Target, the cell division cycle protein 48 homolog AF_1297 from Archaea (possibly a single domain of it): MIAIDKKDKAVTLKVSEAKSYDAGRGIARIDPEVAYNLGLQTGDVIGIEGAKKTAALIWPGYPEDSNTGLIRIDGTVRRNAGVSIDDRVKVRKIQTATAEKVLFAPTQPLKIQGGEAYLAHNLEGRVISRGDAVELNIMGRRVDLVAISTKPAIDSVIISANTQIEISERPAKEIPSIPRVRTKI

Starting design, a 65-residue minibinder: MITLEELKKELGSDNVEVKEDPDYGVFIFIKGRNGEYVILSPPDNLDILLKKAKKAIKELEEAEQ

A model of the two together, with the target as the first chain:
Amino acid sequence: MIAIDKKDKAVTLKVSEAKSYDAGRGIARIDPEVAYNLGLQTGDVIGIEGAKKTAALIWPGYPEDSNTGLIRIDGTVRRNAGVSIDDRVKVRKIQTATAEKVLFAPTQPLKIQGGEAYLAHNLEGRVISRGDAVELNIMGRRVDLVAISTKPAIDSVIISANTQIEISERPAKEIPSIPRVRTKI
Amino acid sequence: MITLEELKKELGSDNVEVKEDPDYGVFIFIKGRNGEYVILSPPDNLDILLKKAKKAIKELEEAEQ
């Protein structure tokens, strides 16, 4: 049997700019043939490794990008991966867990009280890696957040409608990093 | 309990914006020099929302002095 464990395979792709209508969604567009060879389907999560590791949801690449070896990610995902346009990244299928809780902090002075259900709905289906920047739209206002910690305390989680969302009143620069809880208890 | 129009009238200010989401209720956006507040409440709690908004406005003004 040639049972290739496709979730353990990786491919190197060249970073390209996301089209404007894809920006801010935490997605990556890759050639469907490349995705198929990695055992990926639309909506699956990939790990993206540049200078840093992050994650994104995959969507089908555009026909004009076929056979080019490109991955289209926006500026936020590029910053989270520590890469620039034309850099190369290693891409692989990863597993995630549904988030029970996520603590965010704003990047600028902002206080948010209430609205946990609205925030969970707005972020539903997003993949969140600890330390990553996350863009959020609150009734037409753009808010930039950083994921400070998650429960479970793993590298990447997916937000559901039941995820408990907390927003720190202190900006991300003022919050010490929290060690992973499972290695301490 | 006050109406949404009464609440908007009480909070009328260039730095305060009141928006209603049909599913999630009333949002109040308060702009200070250094921060914003978002206060969420079910529609039938507008009295509490007004109190919270007035408190937030006062706290922002005091922090800016």

The site on the target comprised strand residues Leu110 to Gln113, Ile138, Arg141 and Val143, helix residues Ala117, Tyr118, Leu119 and His121, and loop residues Pro109, Gly114, Gly115 and Met139. In the starting binder, Glu17, Lys19 and Asp21 of the first strand lay against Met139 or Arg141. Tyr24, Phe27 and Phe29 of the second strand covered the surface from Ala117 and Tyr118 across to Ile138, Met139 and Arg141.

All structures and outcomes here were computed by a prediction model, with nothing measured in the lab.

## Variant 1: positions 27 and 36

Phe27→Met + Glu36→Val sent computed binding sharply down from the starting design. Binder Phe27 had rested on target Tyr118 and Met139, while Glu36, on the third strand, had only grazed target Pro109 and Lys111. The model could not place this variant reliably. Losing the flat aromatic ring may have hurt, but the two mutations were not separated.

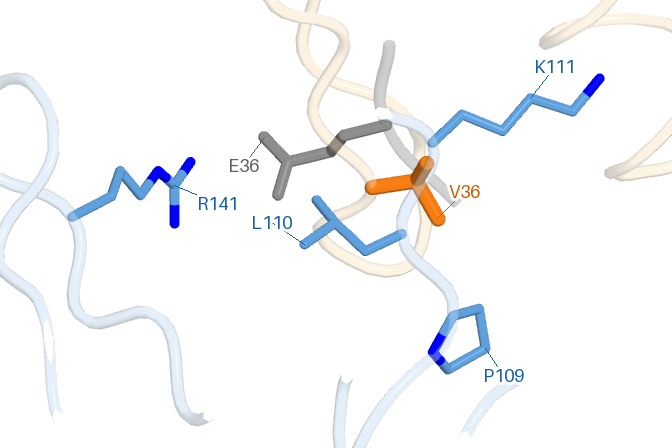
Glu36→Val near target Pro109, Lys111 and Arg141, with the old side chain gray, the new one orange and target residues blue. The close-ups each come from a single predicted structure, whose polar contacts are dashed; the text counts only contacts that most of the models share.

## Variant 2: positions 38 and 40

Val38→Glu + Leu40→Val came out behind in the prediction. These third-strand residues had lightly touched target Lys111 and Gln113, respectively, and the variant had no dependable binding pose. Either the added charge or the shorter hydrophobic side chain could have been responsible.

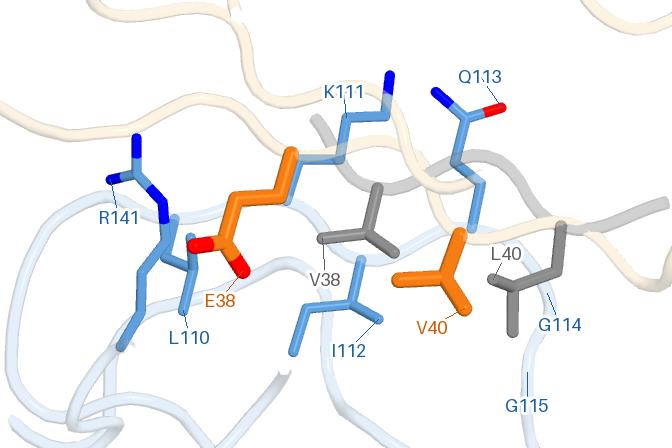
Val38→Glu + Leu40→Val beside target Leu110 to Gly115 and Arg141.

## Variant 3: position 19

Lys19→Met was predicted to be neutral. Binder Lys19 had packed against target Met139 and hydrogen-bonded to its backbone. Methionine kept only the packing, which suggests that the hydrogen bond was dispensable. The starting design remained the running best.

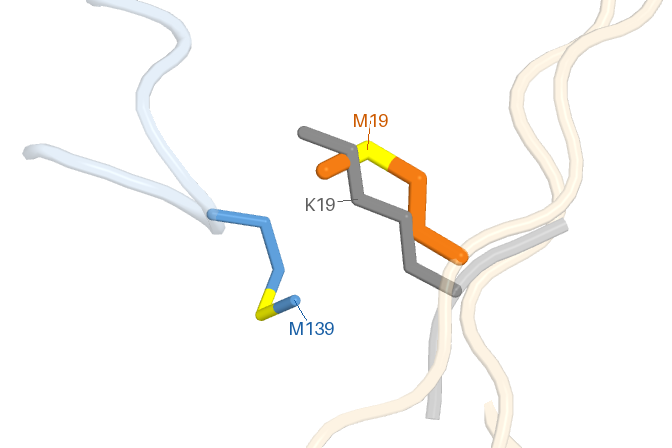
Lys19→Met next to target Met139.

## Variant 4: position 16

With Val16→Ile, computed binding went up, and this variant became the running best. Neither side chain at this first-strand position made steady contact with the target, so contacts did not explain the gain. The extra carbon may have improved the binder's own packing.

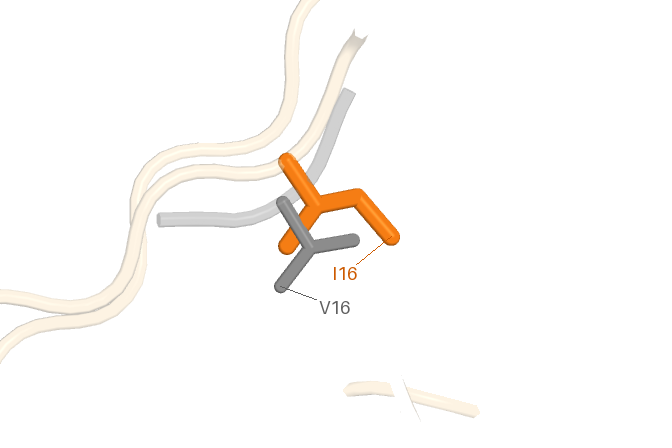
Val16→Ile, with no target residue near enough to be drawn.

## Variant 5: position 40

Leu40→Glu was predicted to be strongly deleterious. In the running best, binder Leu40 packed against target Gln113; with glutamate, the docking became uncertain. This lone mutation suggested that the spot suited a hydrophobic side chain far better than a carboxylate, which is costly to shield from water.

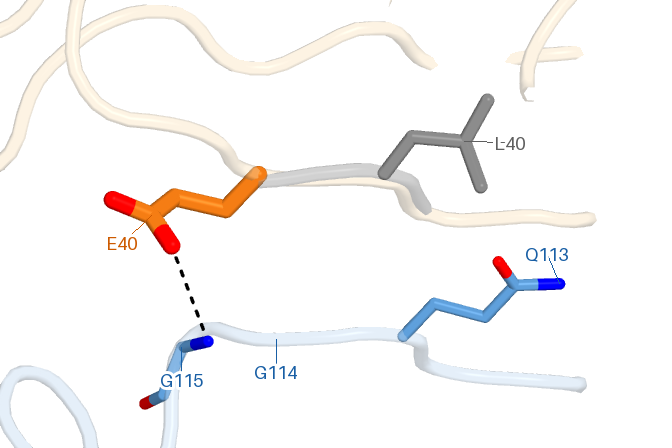
Leu40→Glu by target Gln113, Gly114 and Gly115.

## Variant 6: positions 18 and 21

Val18→Ile + Asp21→His came out far ahead in the prediction, and both were carried forward. Position 18, on the first strand, had no steady target contact before or after. Binder Asp21 had packed only on target Met139, whereas histidine also reached Tyr118, plausibly because a ring suits aromatic and sulfur-containing neighbors better than a carboxylate does.

Elsewhere, binder Phe27 gained contact with target Ile138, Tyr37 with Gln113, and Leu40 with Gly114. The binder seemed to sit more snugly, though the credit belonged to the pair of mutations.

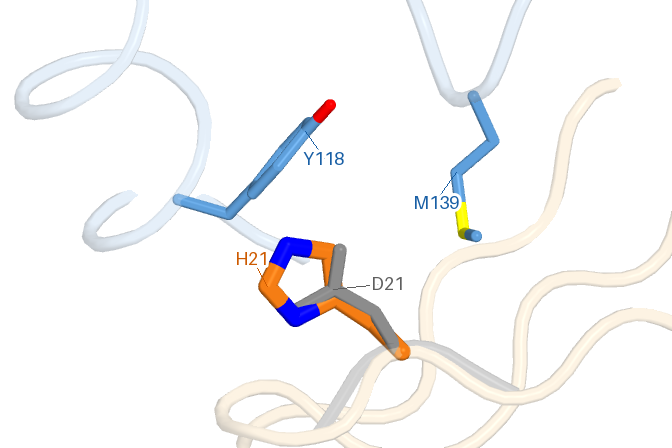
Asp21→His with target Tyr118 and Met139, the old binder overlaid on the new pose.

## Variant 7: position 35

Gly35→Lys was expected to reduce affinity. Both residues at this loop position merely brushed target Pro109. However, binder Tyr37 lost its packing on target Gln113, and binder Pro42 lost a backbone hydrogen bond to target Gly115. Glycine permits backbone angles that other residues disfavor, so replacing it may have shifted the strand that follows.

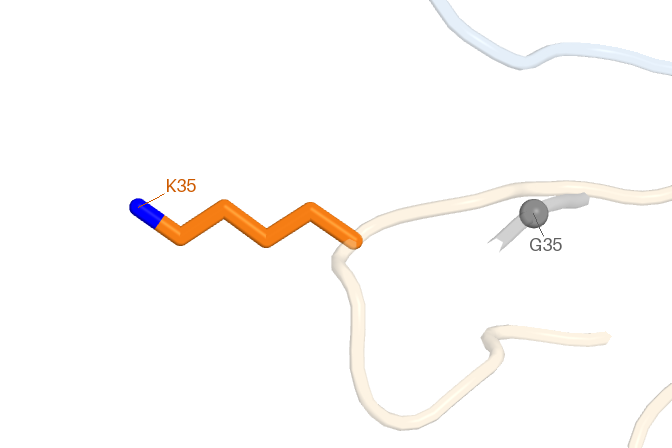
Gly35→Lys, the old binder overlaid on the new pose, with no target residue in drawing range.

## Variant 8: position 38

Val38→Ile left computed binding about level and was not kept. Both residues formed backbone hydrogen bonds with target Lys111 and Gln113, pairing the binder's third strand with the target's strand. Valine packed on target Ile138 and isoleucine on Leu110, apparently an even trade between hydrophobic contacts. The Pro42 hydrogen bond disappeared here too, so its loss alone did not signal a penalty.

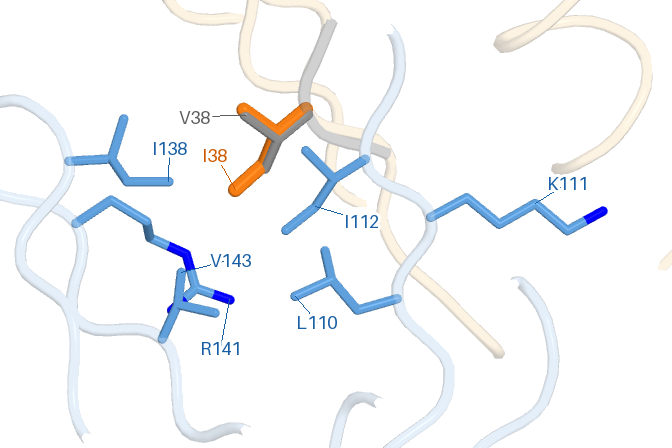
Val38→Ile among target Leu110, Ile112, Ile138 and Val143.

## Variant 9: positions 17, 29, 35 and 37

For Glu17→Tyr + Phe29→Asn + Gly35→Trp + Tyr37→Leu, computed binding went down steeply. Binder Phe29 had packed on target Ile138 and Arg141, but the small, polar asparagine scarcely reached Arg141. Tyr17 added a hydrogen bond to the backbone of target Met139, Trp35 only skimmed Pro109, and Leu37 retained the contacts with Lys111 and Gln113.

Other binder residues shifted: Phe27 traded target Tyr118 for Arg141, Leu40 traded Gly114 and Leu119 for Tyr118, and Glu36 gained Leu110. Removing the ring at 29 and the glycine at 35 were both plausible causes.

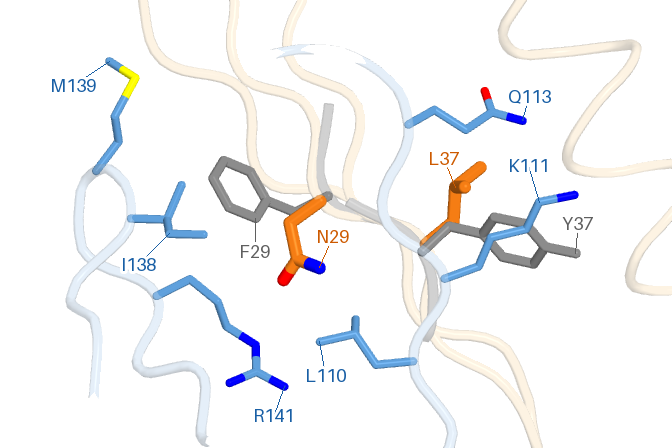
Tyr37→Leu + Phe29→Asn with target Lys111, Gln113, Ile138 and Arg141.

## Variant 10: positions 37 and 62

Tyr37→Phe + Glu62→Pro fell behind the running best in the prediction. Phenylalanine preserved the packing on target Lys111 and Gln113, and position 62 had no steady target contact either way. Only the Pro42 hydrogen bond was lost, which explained little. Proline may have disturbed the binder's second helix, or the tyrosine hydroxyl may have mattered.

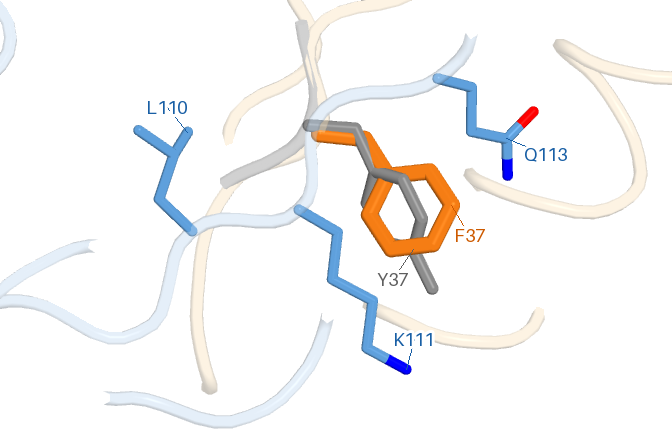
Tyr37→Phe beside target Leu110, Lys111 and Gln113.

## Variant 11: positions 17, 19, 20 and 21

Glu17→Asp + Lys19→Tyr + Glu20→Val + His21→Trp was expected to reduce affinity greatly. On this first strand, Asp17 gained a salt bridge to target Arg141. Tyr19 packed on Met139 and Arg141 but lacked lysine's hydrogen bond, and position 20 stayed marginal. Trp21 kept target Tyr118 while exchanging Met139 for Ile138.

Binder Glu36 gained target Leu110, but Leu40 lost Leu119, and the Pro42 bond broke. The bulky rings may have displaced the binder, and the new salt bridge did not rescue the combination.

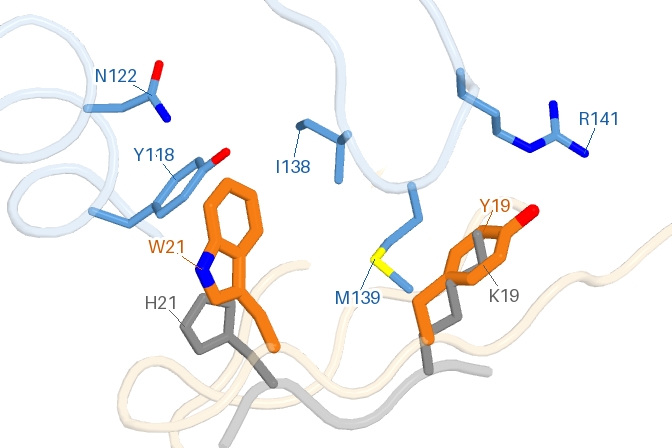
His21→Trp + Lys19→Tyr around target Tyr118, Ile138, Met139 and Arg141.

## Variant 12: positions 27 and 40

Phe27→Ile + Leu40→Val came out far behind in the prediction. Binder Ile27 still touched target Ile138 and Met139 but no longer Tyr118. Val40 kept the backbone hydrogen bond to target Gln113 and the packing on Gly115, yet lost Gly114 and Leu119. The Pro42 bond was also absent. Both replacements were hydrophobic but smaller, suggesting that reach and shape mattered as well.

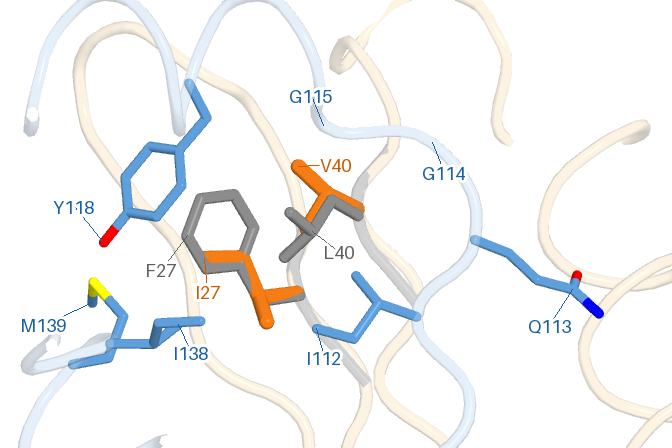
Leu40→Val + Phe27→Ile with target Gln113, Gly114, Gly115, Tyr118, Ile138 and Met139.

## Variant 13: positions 27, 29, 39 and 40

Phe27→Asn + Phe29→Met + Ile39→Val + Leu40→Gly was predicted to be severely deleterious, and no trustworthy pose emerged. Binder Ile39 had made only glancing contact with target Gln113. The other mutations removed the rings covering target Tyr118, Ile138, Met139 and Arg141, and the leucine reaching Leu119. Together they probably stripped away too much hydrophobic surface.

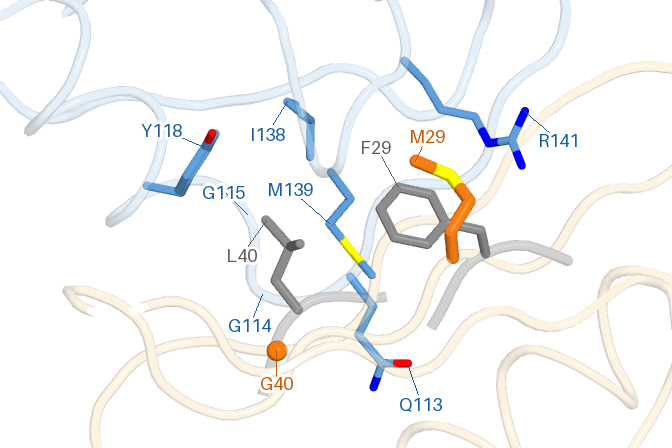
Leu40→Gly + Phe29→Met near target Gln113, Gly115, Ile138 and Arg141.

## Variant 14: positions 24, 34, 38 and 41

Tyr24→Phe + Asn34→Lys + Val38→Ile + Ser41→Gly was expected to enhance affinity, and all four entered the running best. Binder Phe24 packed on target Ala117, Tyr118 and His121, just as tyrosine had. In the loops, position 34 still only grazed target Pro109, and position 41 had no steady contact.

Binder Ile38 maintained the strand pairing and now touched both target Leu110 and Ile138. Leu40 gained packing on target Ile112 and a backbone hydrogen bond to Gly115, replacing the one from Pro42. Gly41 may have let the backbone settle closer. Since Val38→Ile alone had been neutral, the gain probably depended on at least one accompanying mutation.

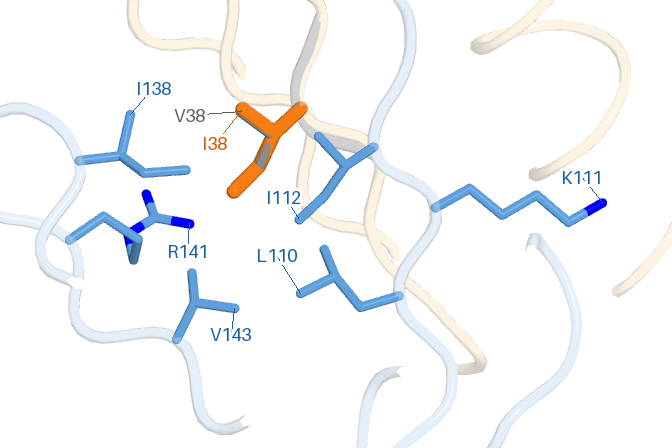
Val38→Ile surrounded by target Leu110, Ile112, Ile138 and Val143.

## Variant 15: positions 24 and 38

Phe24→Glu + Ile38→Val brought computed binding down heavily. Binder Glu24 held only target Tyr118, losing Ala117 and His121, and binder His21 also parted from Tyr118. Val38 kept its backbone hydrogen bonds but lost target Leu110 and Ile138. Because valine had served about as well as isoleucine earlier, replacing the ring at 24 with a charge was the likelier cause, although it was not tested alone.

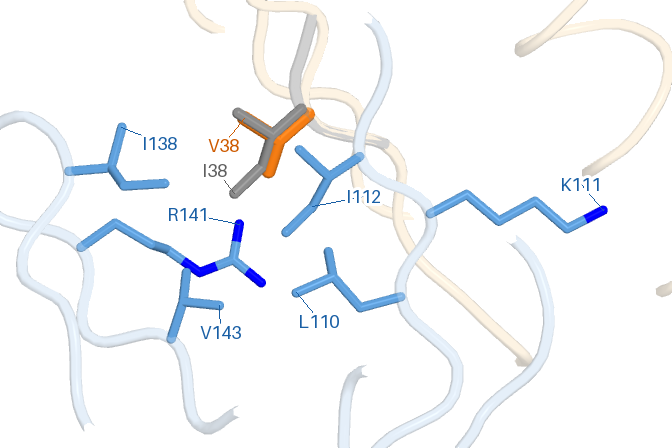
Ile38→Val facing target Leu110, Ile112, Ile138 and Val143.

## What the target wants

Variant 14 was the overall best, with a confidently modelled interface and computed binding far above the start. It carried Val16→Ile + Val18→Ile + Asp21→His + Tyr24→Phe + Asn34→Lys + Val38→Ile + Ser41→Gly.

Final design: MITLEELKKELGSDNIEIKEHPDFGVFIFIKGRKGEYIILGPPDNLDILLKKAKKAIKELEEAEQ

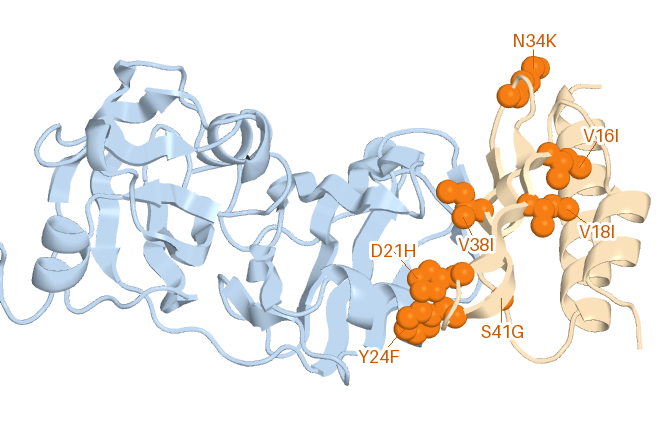
The whole final complex, with the target pale blue, the binder pale orange and side chains that differ from the start as orange spheres.

The predictions favored a binder strand paired with the target's, with the backbones of Glu36, Ile38 and Leu40 hydrogen-bonded along target Pro109 to Gly115. On that strand they favored Glu36 in a salt bridge with target Arg141, Tyr37 over Lys111 and Gln113, isoleucine or valine at 38, and a leucine at 40 reaching Ile112 and Leu119.

Beside it, they favored rings: binder Phe24 on the target helix, His21 and Phe27 against Tyr118 and Met139, and Phe29 over Ile138 and Arg141. Position 19 accepted lysine or methionine, and isoleucine at 16 helped without steady target contact.

The clearest things to avoid were glutamate at 40 and lysine in place of Gly35. Combined mutations also argued against losing the rings at 24, 27 or 29, shortening Leu40, placing a charge at 38, or crowding 19 and 21 with bulkier aromatics.